A minibinder for Replication factor A protein 3 from Galdieria

The binder covers a largely hydrophobic surface of Replication factor A protein 3 from Galdieria. This surface takes in the target's N-terminal strand, neighbouring strands and loops, and a phenylalanine-rich helical region at the C-terminus.

Target sequence: MTTVSALPTEKAPFVNGSTIRQYVGKKVFIAGKVISLREGTLLVQTSDQQQLQIFGSRCTVGEGVPILCLVFVSPNGTATEIQTFPAGNNFDLNLYEEVSKFCNGPFASLF

Starting binder, 81 residues: SYSFIVSRLHPKENKKEIVKNFKEFGKHVIEKYPGLSLEVLKEDEEDLDLRYRLSKKEPSREIILEDDDNDEEIVLTLILQ

At the outset, the binder's first strand runs from the target's N-terminus to its last residue, Phe111, and the binder's helix lies over target Phe102, Phe107 and Leu110. All structures and binding outcomes here are computer predictions, not measurements. Each step mutates the binder and compares it with the baseline, the best design so far.

Step 1. Arginine 8 to glutamine is paired with leucine 78 to glycine. Arg8, in the first strand, rests on target Phe111 and hydrogen-bonds to the backbone of Ser109 and Phe111, while Leu78, in the fifth strand, has no consistent contact. For predicted binding, the pair is inconsequential, and the baseline stays. The variant cannot be placed reliably on the target, so the tie says little about either side chain.

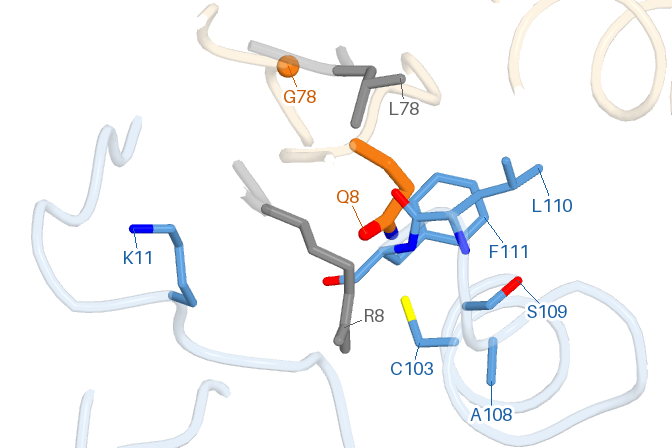
Arginine 8 to glutamine and leucine 78 to glycine near target Ser109, Leu110 and Phe111, with old side chains gray, new ones orange and target residues blue. In every panel, a dashed line is a polar contact in that particular model; the discussion ignores those that don't recur across predictions.

Step 2. Serine 1 to asparagine alters the tip of the first strand, which grazes target Met1 and Thr2. Predicted binding resembles that of the baseline, which is retained. Asn1 finds no lasting partner, and there was probably little contact to lose.

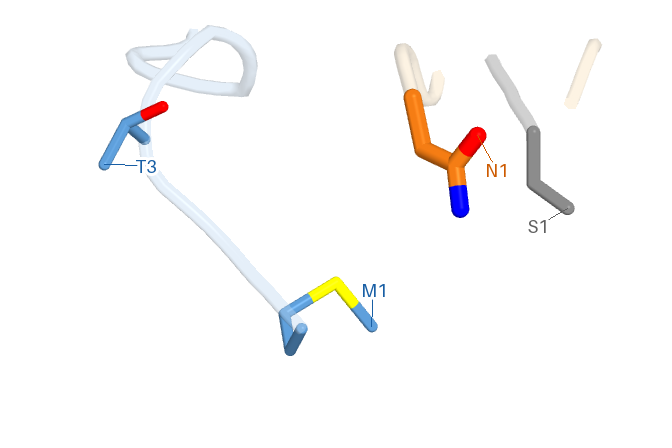
Serine 1 to asparagine beside target Met1 and Thr3.

Step 3. Serine 3 to aspartate, glutamate 24 to serine and lysine 56 to valine come together. Ser3 brushes target residues 3 to 5, the helical Glu24 leans on target Phe107, and Lys56, in the third strand, forms a salt bridge with target Asp92. The modelled hold is neither tighter nor looser, and nothing is kept. Asp3 has no regular contact, Ser24 still meets Phe107, and Val56 lies against target Leu95. The salt bridge may be dispensable, or offset by this nonpolar contact.

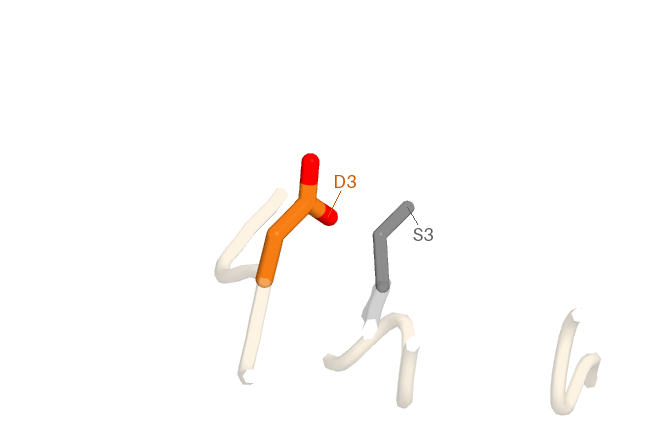
Serine 3 to aspartate, with no target residue near enough to draw.

Step 4. Leucine 54 to glutamate, lysine 56 to alanine and leucine 76 to tyrosine alter the third and fifth strands. The leucines touch target Phe102 and Phe111 respectively, and Lys56 pairs with target Asp92. According to the model, the set likely has no effect on binding, and the baseline stands. The variant's placement is uncertain, so this is weak evidence that the substitutions are tolerated.

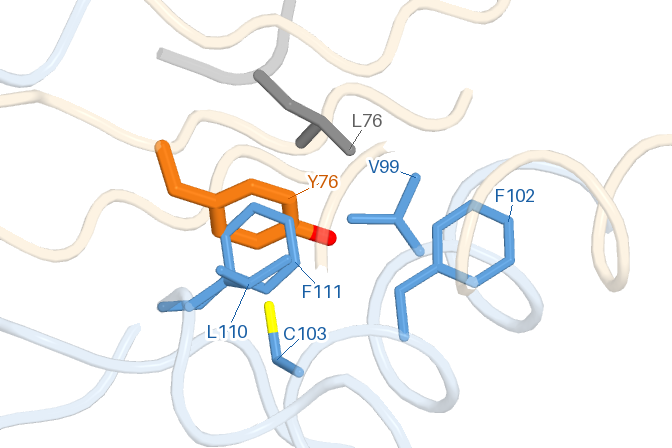
Leucine 76 to tyrosine among target Val99, Phe102, Leu110 and Phe111.

Step 5. Lysine 56 to arginine keeps the positive charge that faces target Asp92. The mutation is computed to make no real difference and is set aside. Arg56 gives up the bridge and only skims target Glu98, while binder Ile63 gains target Leu95. Again the bridge appears not to be essential.

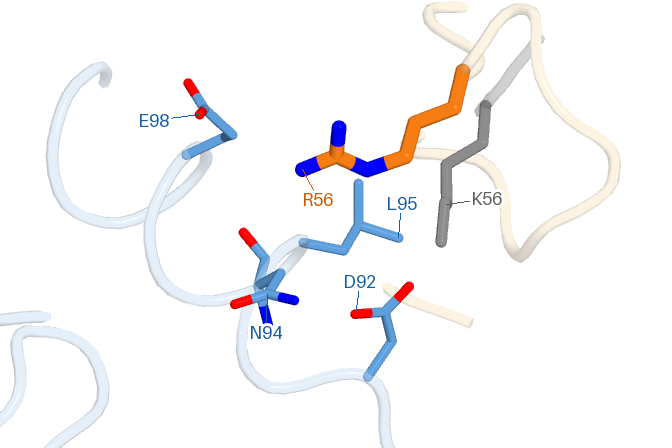
Lysine 56 to arginine near target Asp92, Leu95 and Glu98.

Step 6. Serine 7 to alanine accompanies phenylalanine 25 to arginine. Ser7 lightly touches target Lys11, and the helical Phe25 nests among target Phe102, Phe107, Leu110 and Phe111. Predicted binding trails that of the baseline, and the pair is dropped. No dependable binding mode emerges. A charge in so nonpolar a pocket is the likelier cause, though the two mutations are not separated.

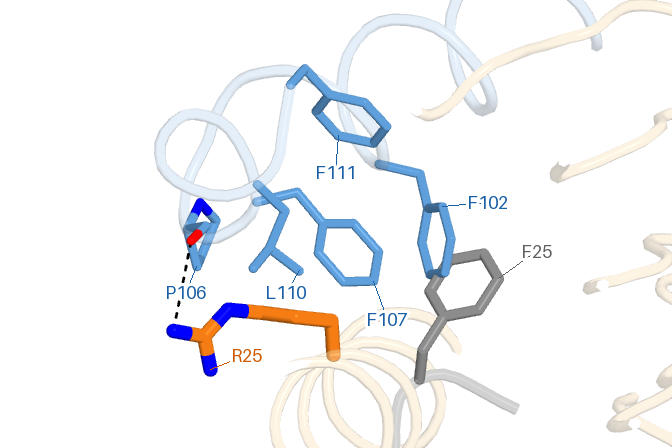
Phenylalanine 25 to arginine among target Phe102, Phe107, Leu110 and Phe111.

Step 7. Tyrosine 33 to phenylalanine removes a hydroxyl from a loop residue lying on target Glu98 and Phe102. The computed grip is essentially unchanged, as is the baseline. The binder shifts, bringing Phe33 against target Asn94, Leu95 and Glu98, while binder His28 gains target Phe102 and binder Lys32 gains Glu98. The contacts seem to be exchanged without net benefit.

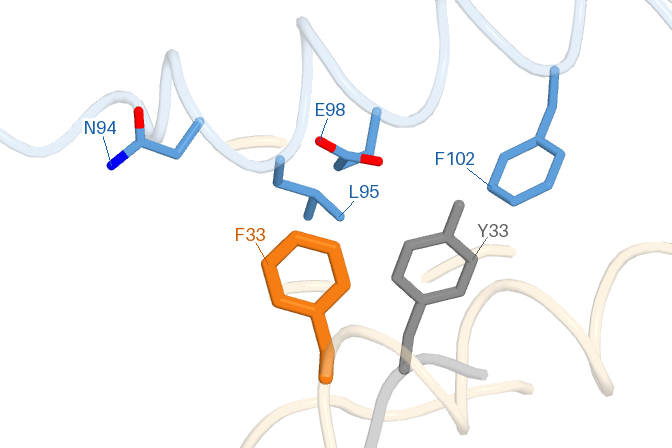
Tyrosine 33 to phenylalanine near target Asn94, Leu95, Glu98 and Phe102.

Step 8. Serine 7 to aspartate and arginine 8 to aspartate join glutamate 72 to arginine. Ser7 grazes target Lys11, Arg8 engages target Ser109 and Phe111, and Glu72, in a loop, has no regular partner. The model suggests that the trio diminishes binding, and it is discarded. The complex is poorly defined. Asp8 might be repelled by the target's terminal carboxylate, but none of the three can be singled out.

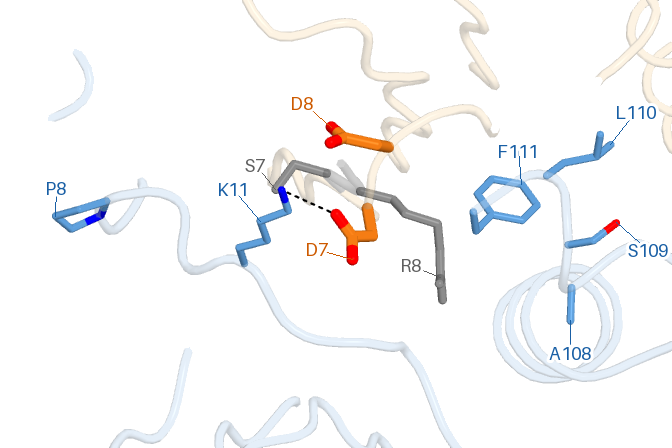
Serine 7 to aspartate and arginine 8 to aspartate near target Lys11, Ser109 and Phe111.

Step 9. Glutamate 66 to phenylalanine falls in the fourth strand, at a site without sustained target contact. The mutation is neutral for predicted binding and is not adopted. Phe66 likewise stays clear of the target, presumably leaving the ring nothing to bury itself against.

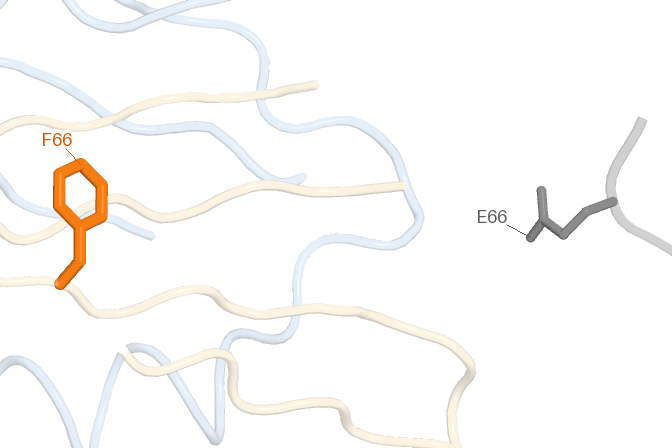
Glutamate 66 to phenylalanine, with no target residue within drawing range.

Step 10. Tyrosine 2 to arginine is combined with serine 7 to asparagine. Tyr2 contacts target Met1, Val4, Ala87 and Phe91 and hydrogen-bonds to the Ala87 backbone, whereas Ser7 just reaches target Lys11. Modelled binding is on a par with the baseline, which remains. With the variant's position unresolved, the contacts cannot explain why losing the ring costs so little.

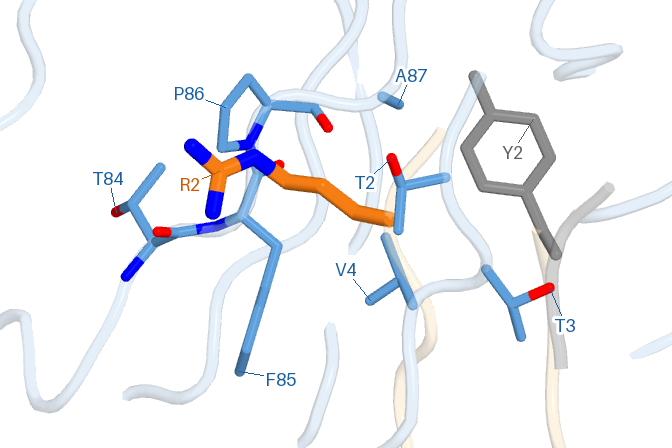
Tyrosine 2 to arginine near target Val4, Pro86 and Ala87.

Step 11. Isoleucine 5 to leucine comes with phenylalanine 25 to threonine. Ile5, in the first strand, skims target Ser5 and Ala6, and Phe25 fills the pocket between target Phe102, Phe107, Leu110 and Phe111. The predicted hold is looser, and neither mutation is kept. The model settles on no clear arrangement. Small, polar threonine probably fills the pocket poorly, though Leu5 may share the blame.

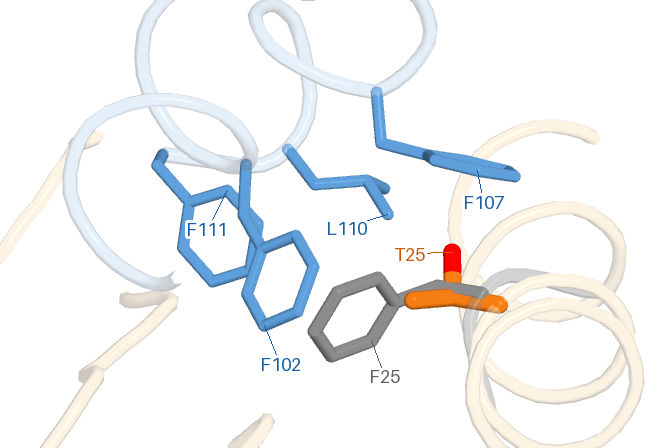
Phenylalanine 25 to threonine among target Phe102, Phe107, Leu110 and Phe111.

Step 12. Arginine 8 to tyrosine, histidine 28 to tyrosine and tyrosine 33 to phenylalanine are made together. Arg8 engages target Ser109 and Phe111, the helical His28 touches target Phe107, and Tyr33 lies on target Glu98 and Phe102. By the model's account, the set likely enhances binding, and it becomes the baseline. Tyr8 rests on Phe111 without the former hydrogen bonds, Tyr28 spans target Phe102, Pro106 and Phe107, and Phe33 adds target Lys101. Binder Phe4, Leu36 and Ile63 gain target Ala87, Glu98 and Leu95 respectively. Broader aromatic coverage of a nonpolar patch is a plausible reason. Phe33 alone was neutral, which points to one or both new tyrosines, or to the combination.

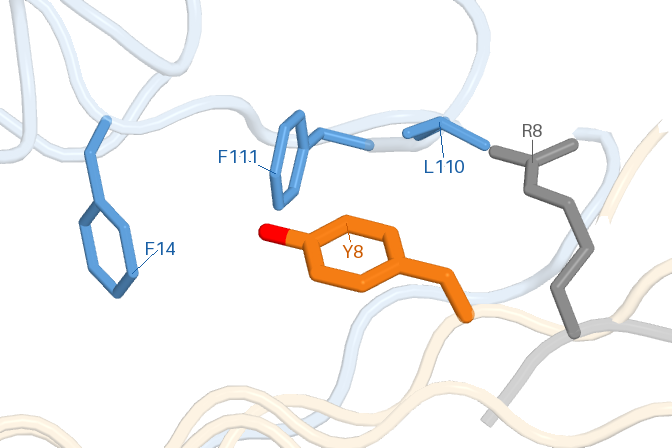
Arginine 8 to tyrosine beside target Phe14, Leu110 and Phe111.

Step 13. Leucine 54 to valine shortens a third-strand side chain that touches target Phe102. The mutation is predicted to be harmful, and leucine stays. Val54 no longer holds any contact, and binder Leu9 loses target Pro8, although binder Leu78 gains target Val99. Valine is probably too short to reach the ring. The longer glutamate tied in step 4, but with other mutations, an earlier baseline and an uncertain structure.

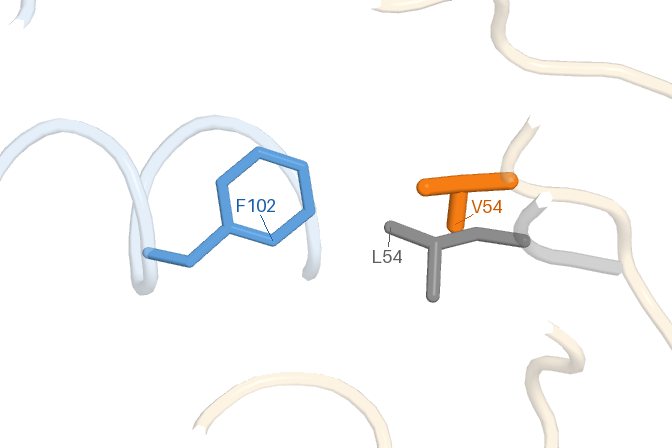
Leucine 54 to valine opposite target Phe102.

Step 14. Glutamate 24 to aspartate removes one methylene from a helical residue that leans on target Phe107. Computed binding falls behind the baseline, and glutamate is retained. Asp24 still touches Phe107, but the binder shifts. Its Tyr2 loses target Thr2, and its Ser3 and Ile5 lose backbone hydrogen bonds to target Thr2 and Val4. Length alone is an unlikely explanation, since serine was tolerated among the mutations of step 3. A charge held close to the helix may disturb the seating, but the cause is unclear.

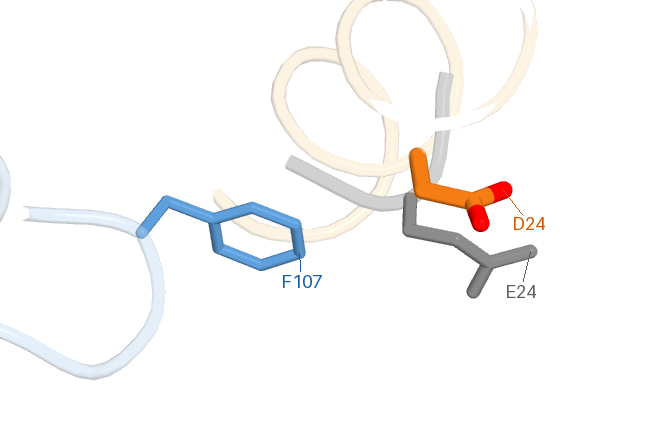
Glutamate 24 to aspartate beside target Phe107.

Step 15. Phenylalanine 4 to tyrosine adds a hydroxyl to a first-strand ring that now contacts target Val4, Leu68, Phe85, Ala87 and Phe91. The modelled hold is tighter, and Tyr4 enters the baseline. The ring lies against target Ser5, Leu7, Leu68, Phe85 and Pro86, and the residue hydrogen-bonds to the Pro86 backbone. Tyrosine probably suits this site because it keeps the aromatic packing while satisfying a polar backbone group.

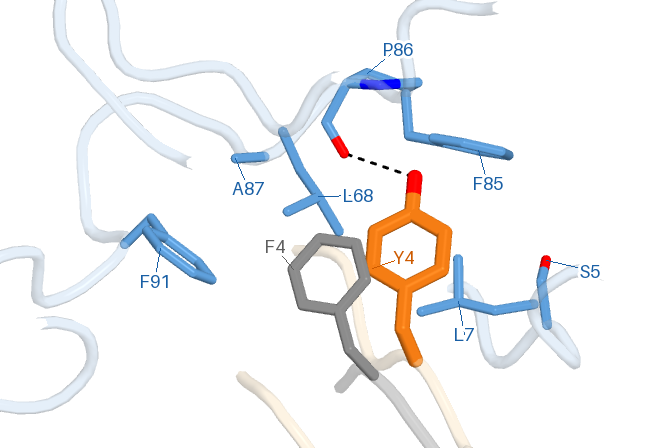
Phenylalanine 4 to tyrosine among target Ser5, Leu7, Leu68, Phe85 and Pro86.

Step 16. Phenylalanine 25 to tyrosine makes the same addition in the pocket of target Phe102, Phe107, Leu110 and Phe111. The model indicates that this greatly diminishes binding, and the mutation is rejected. No trustworthy complex is obtained. The hydroxyl may crowd the pocket or be buried without a partner. With the arginine and threonine variants, this suggests a site that needs a wholly nonpolar side chain of the right size.

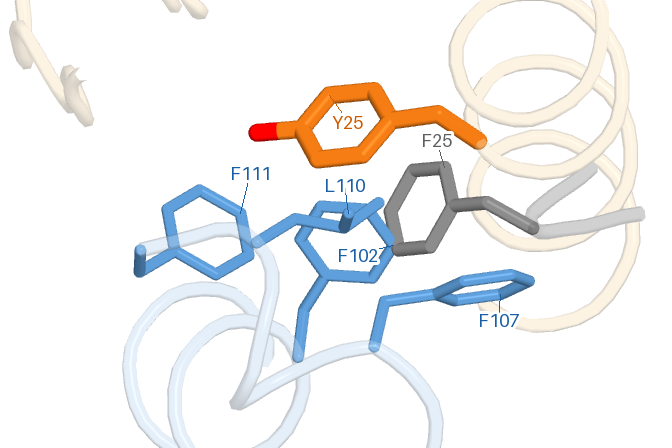
Phenylalanine 25 to tyrosine among target Phe102, Phe107, Leu110 and Phe111.

Step 17. Proline 59 to asparagine is paired with leucine 78 to methionine. Pro59, in the fourth strand, has no persistent contact, and Leu78 now touches target Phe14. For predicted binding the pair is beneficial, and both are carried forward. Asn59 meets and hydrogen-bonds to target Asp92. Met78 reaches both Phe14 and target Val99, a contact that binder Leu80 gives up. The amide's bond to the acid, methionine's flexible reach, or both may account for the gain.

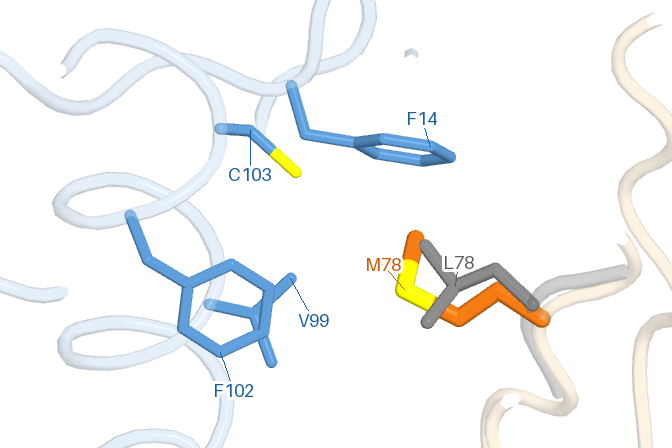
Leucine 78 to methionine near target Phe14, Val99, Phe102 and Cys103.

Step 18. Tyrosine 4 to isoleucine replaces the residue that touches target Ser5, Leu7, Phe85 and Pro86 and bonds to the Pro86 backbone. Predicted binding trails the baseline by a wide margin, and tyrosine stays. Ile4 meets only target Val4 and Leu68. Binder Ser1 loses its hydrogen bonds to the target's first three residues. Binder Ile5 gains target Met1 and a backbone bond to Val4, and binder Met78 gains target Phe111, evidently without compensating. Isoleucine lacks both ring and hydroxyl, which may unsettle the strand pairing.

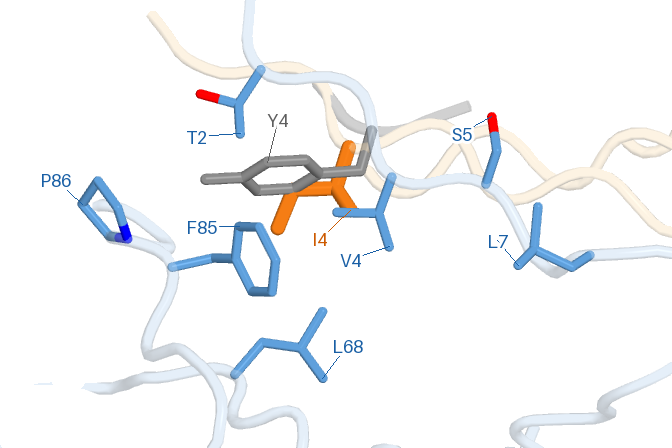
Tyrosine 4 to isoleucine near target Val4, Leu68, Phe85 and Pro86.

The best design is that of step 17, carrying Tyr4, Tyr8, Tyr28, Phe33, Asn59 and Met78. It is predicted to bind far better than the starting binder, with a confidently modelled interface.

Final binder: SYSYIVSYLHPKENKKEIVKNFKEFGKYVIEKFPGLSLEVLKEDEEDLDLRYRLSKKENSREIILEDDDNDEEIVLTMILQ

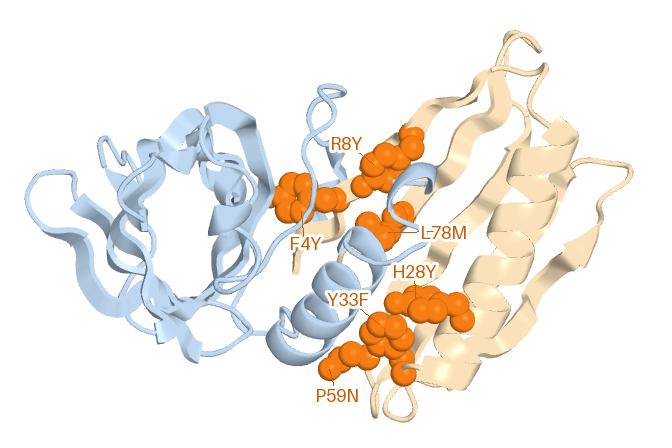
The final complex, with the target pale blue, the binder pale orange and side chains that differ from the start as orange spheres.

The predictions favor a binder that holds two parts of this target. At the N-terminal strand, binder residues 1, 3 and 5 pair backbone to backbone with the target, and position 4 is best served by tyrosine, which supplies a ring for target Leu7 and Phe85 and a hydrogen bond to Pro86. At the C-terminal patch, the predictions favor phenylalanine at binder position 25, leucine at 54 to reach target Phe102, and glutamate over aspartate at 24.

Around these, the favored design places aromatic rings at binder positions 8, 28 and 33, an amide at 59 facing target Asp92, and methionine at 78 between target Phe14 and Val99, though these are supported only as groups. The model gives little reward for changing position 56 or adding bulk away from the interface. It argues against charged or hydroxyl-bearing side chains at 25, and against short, branched replacements such as isoleucine at 4 and valine at 54.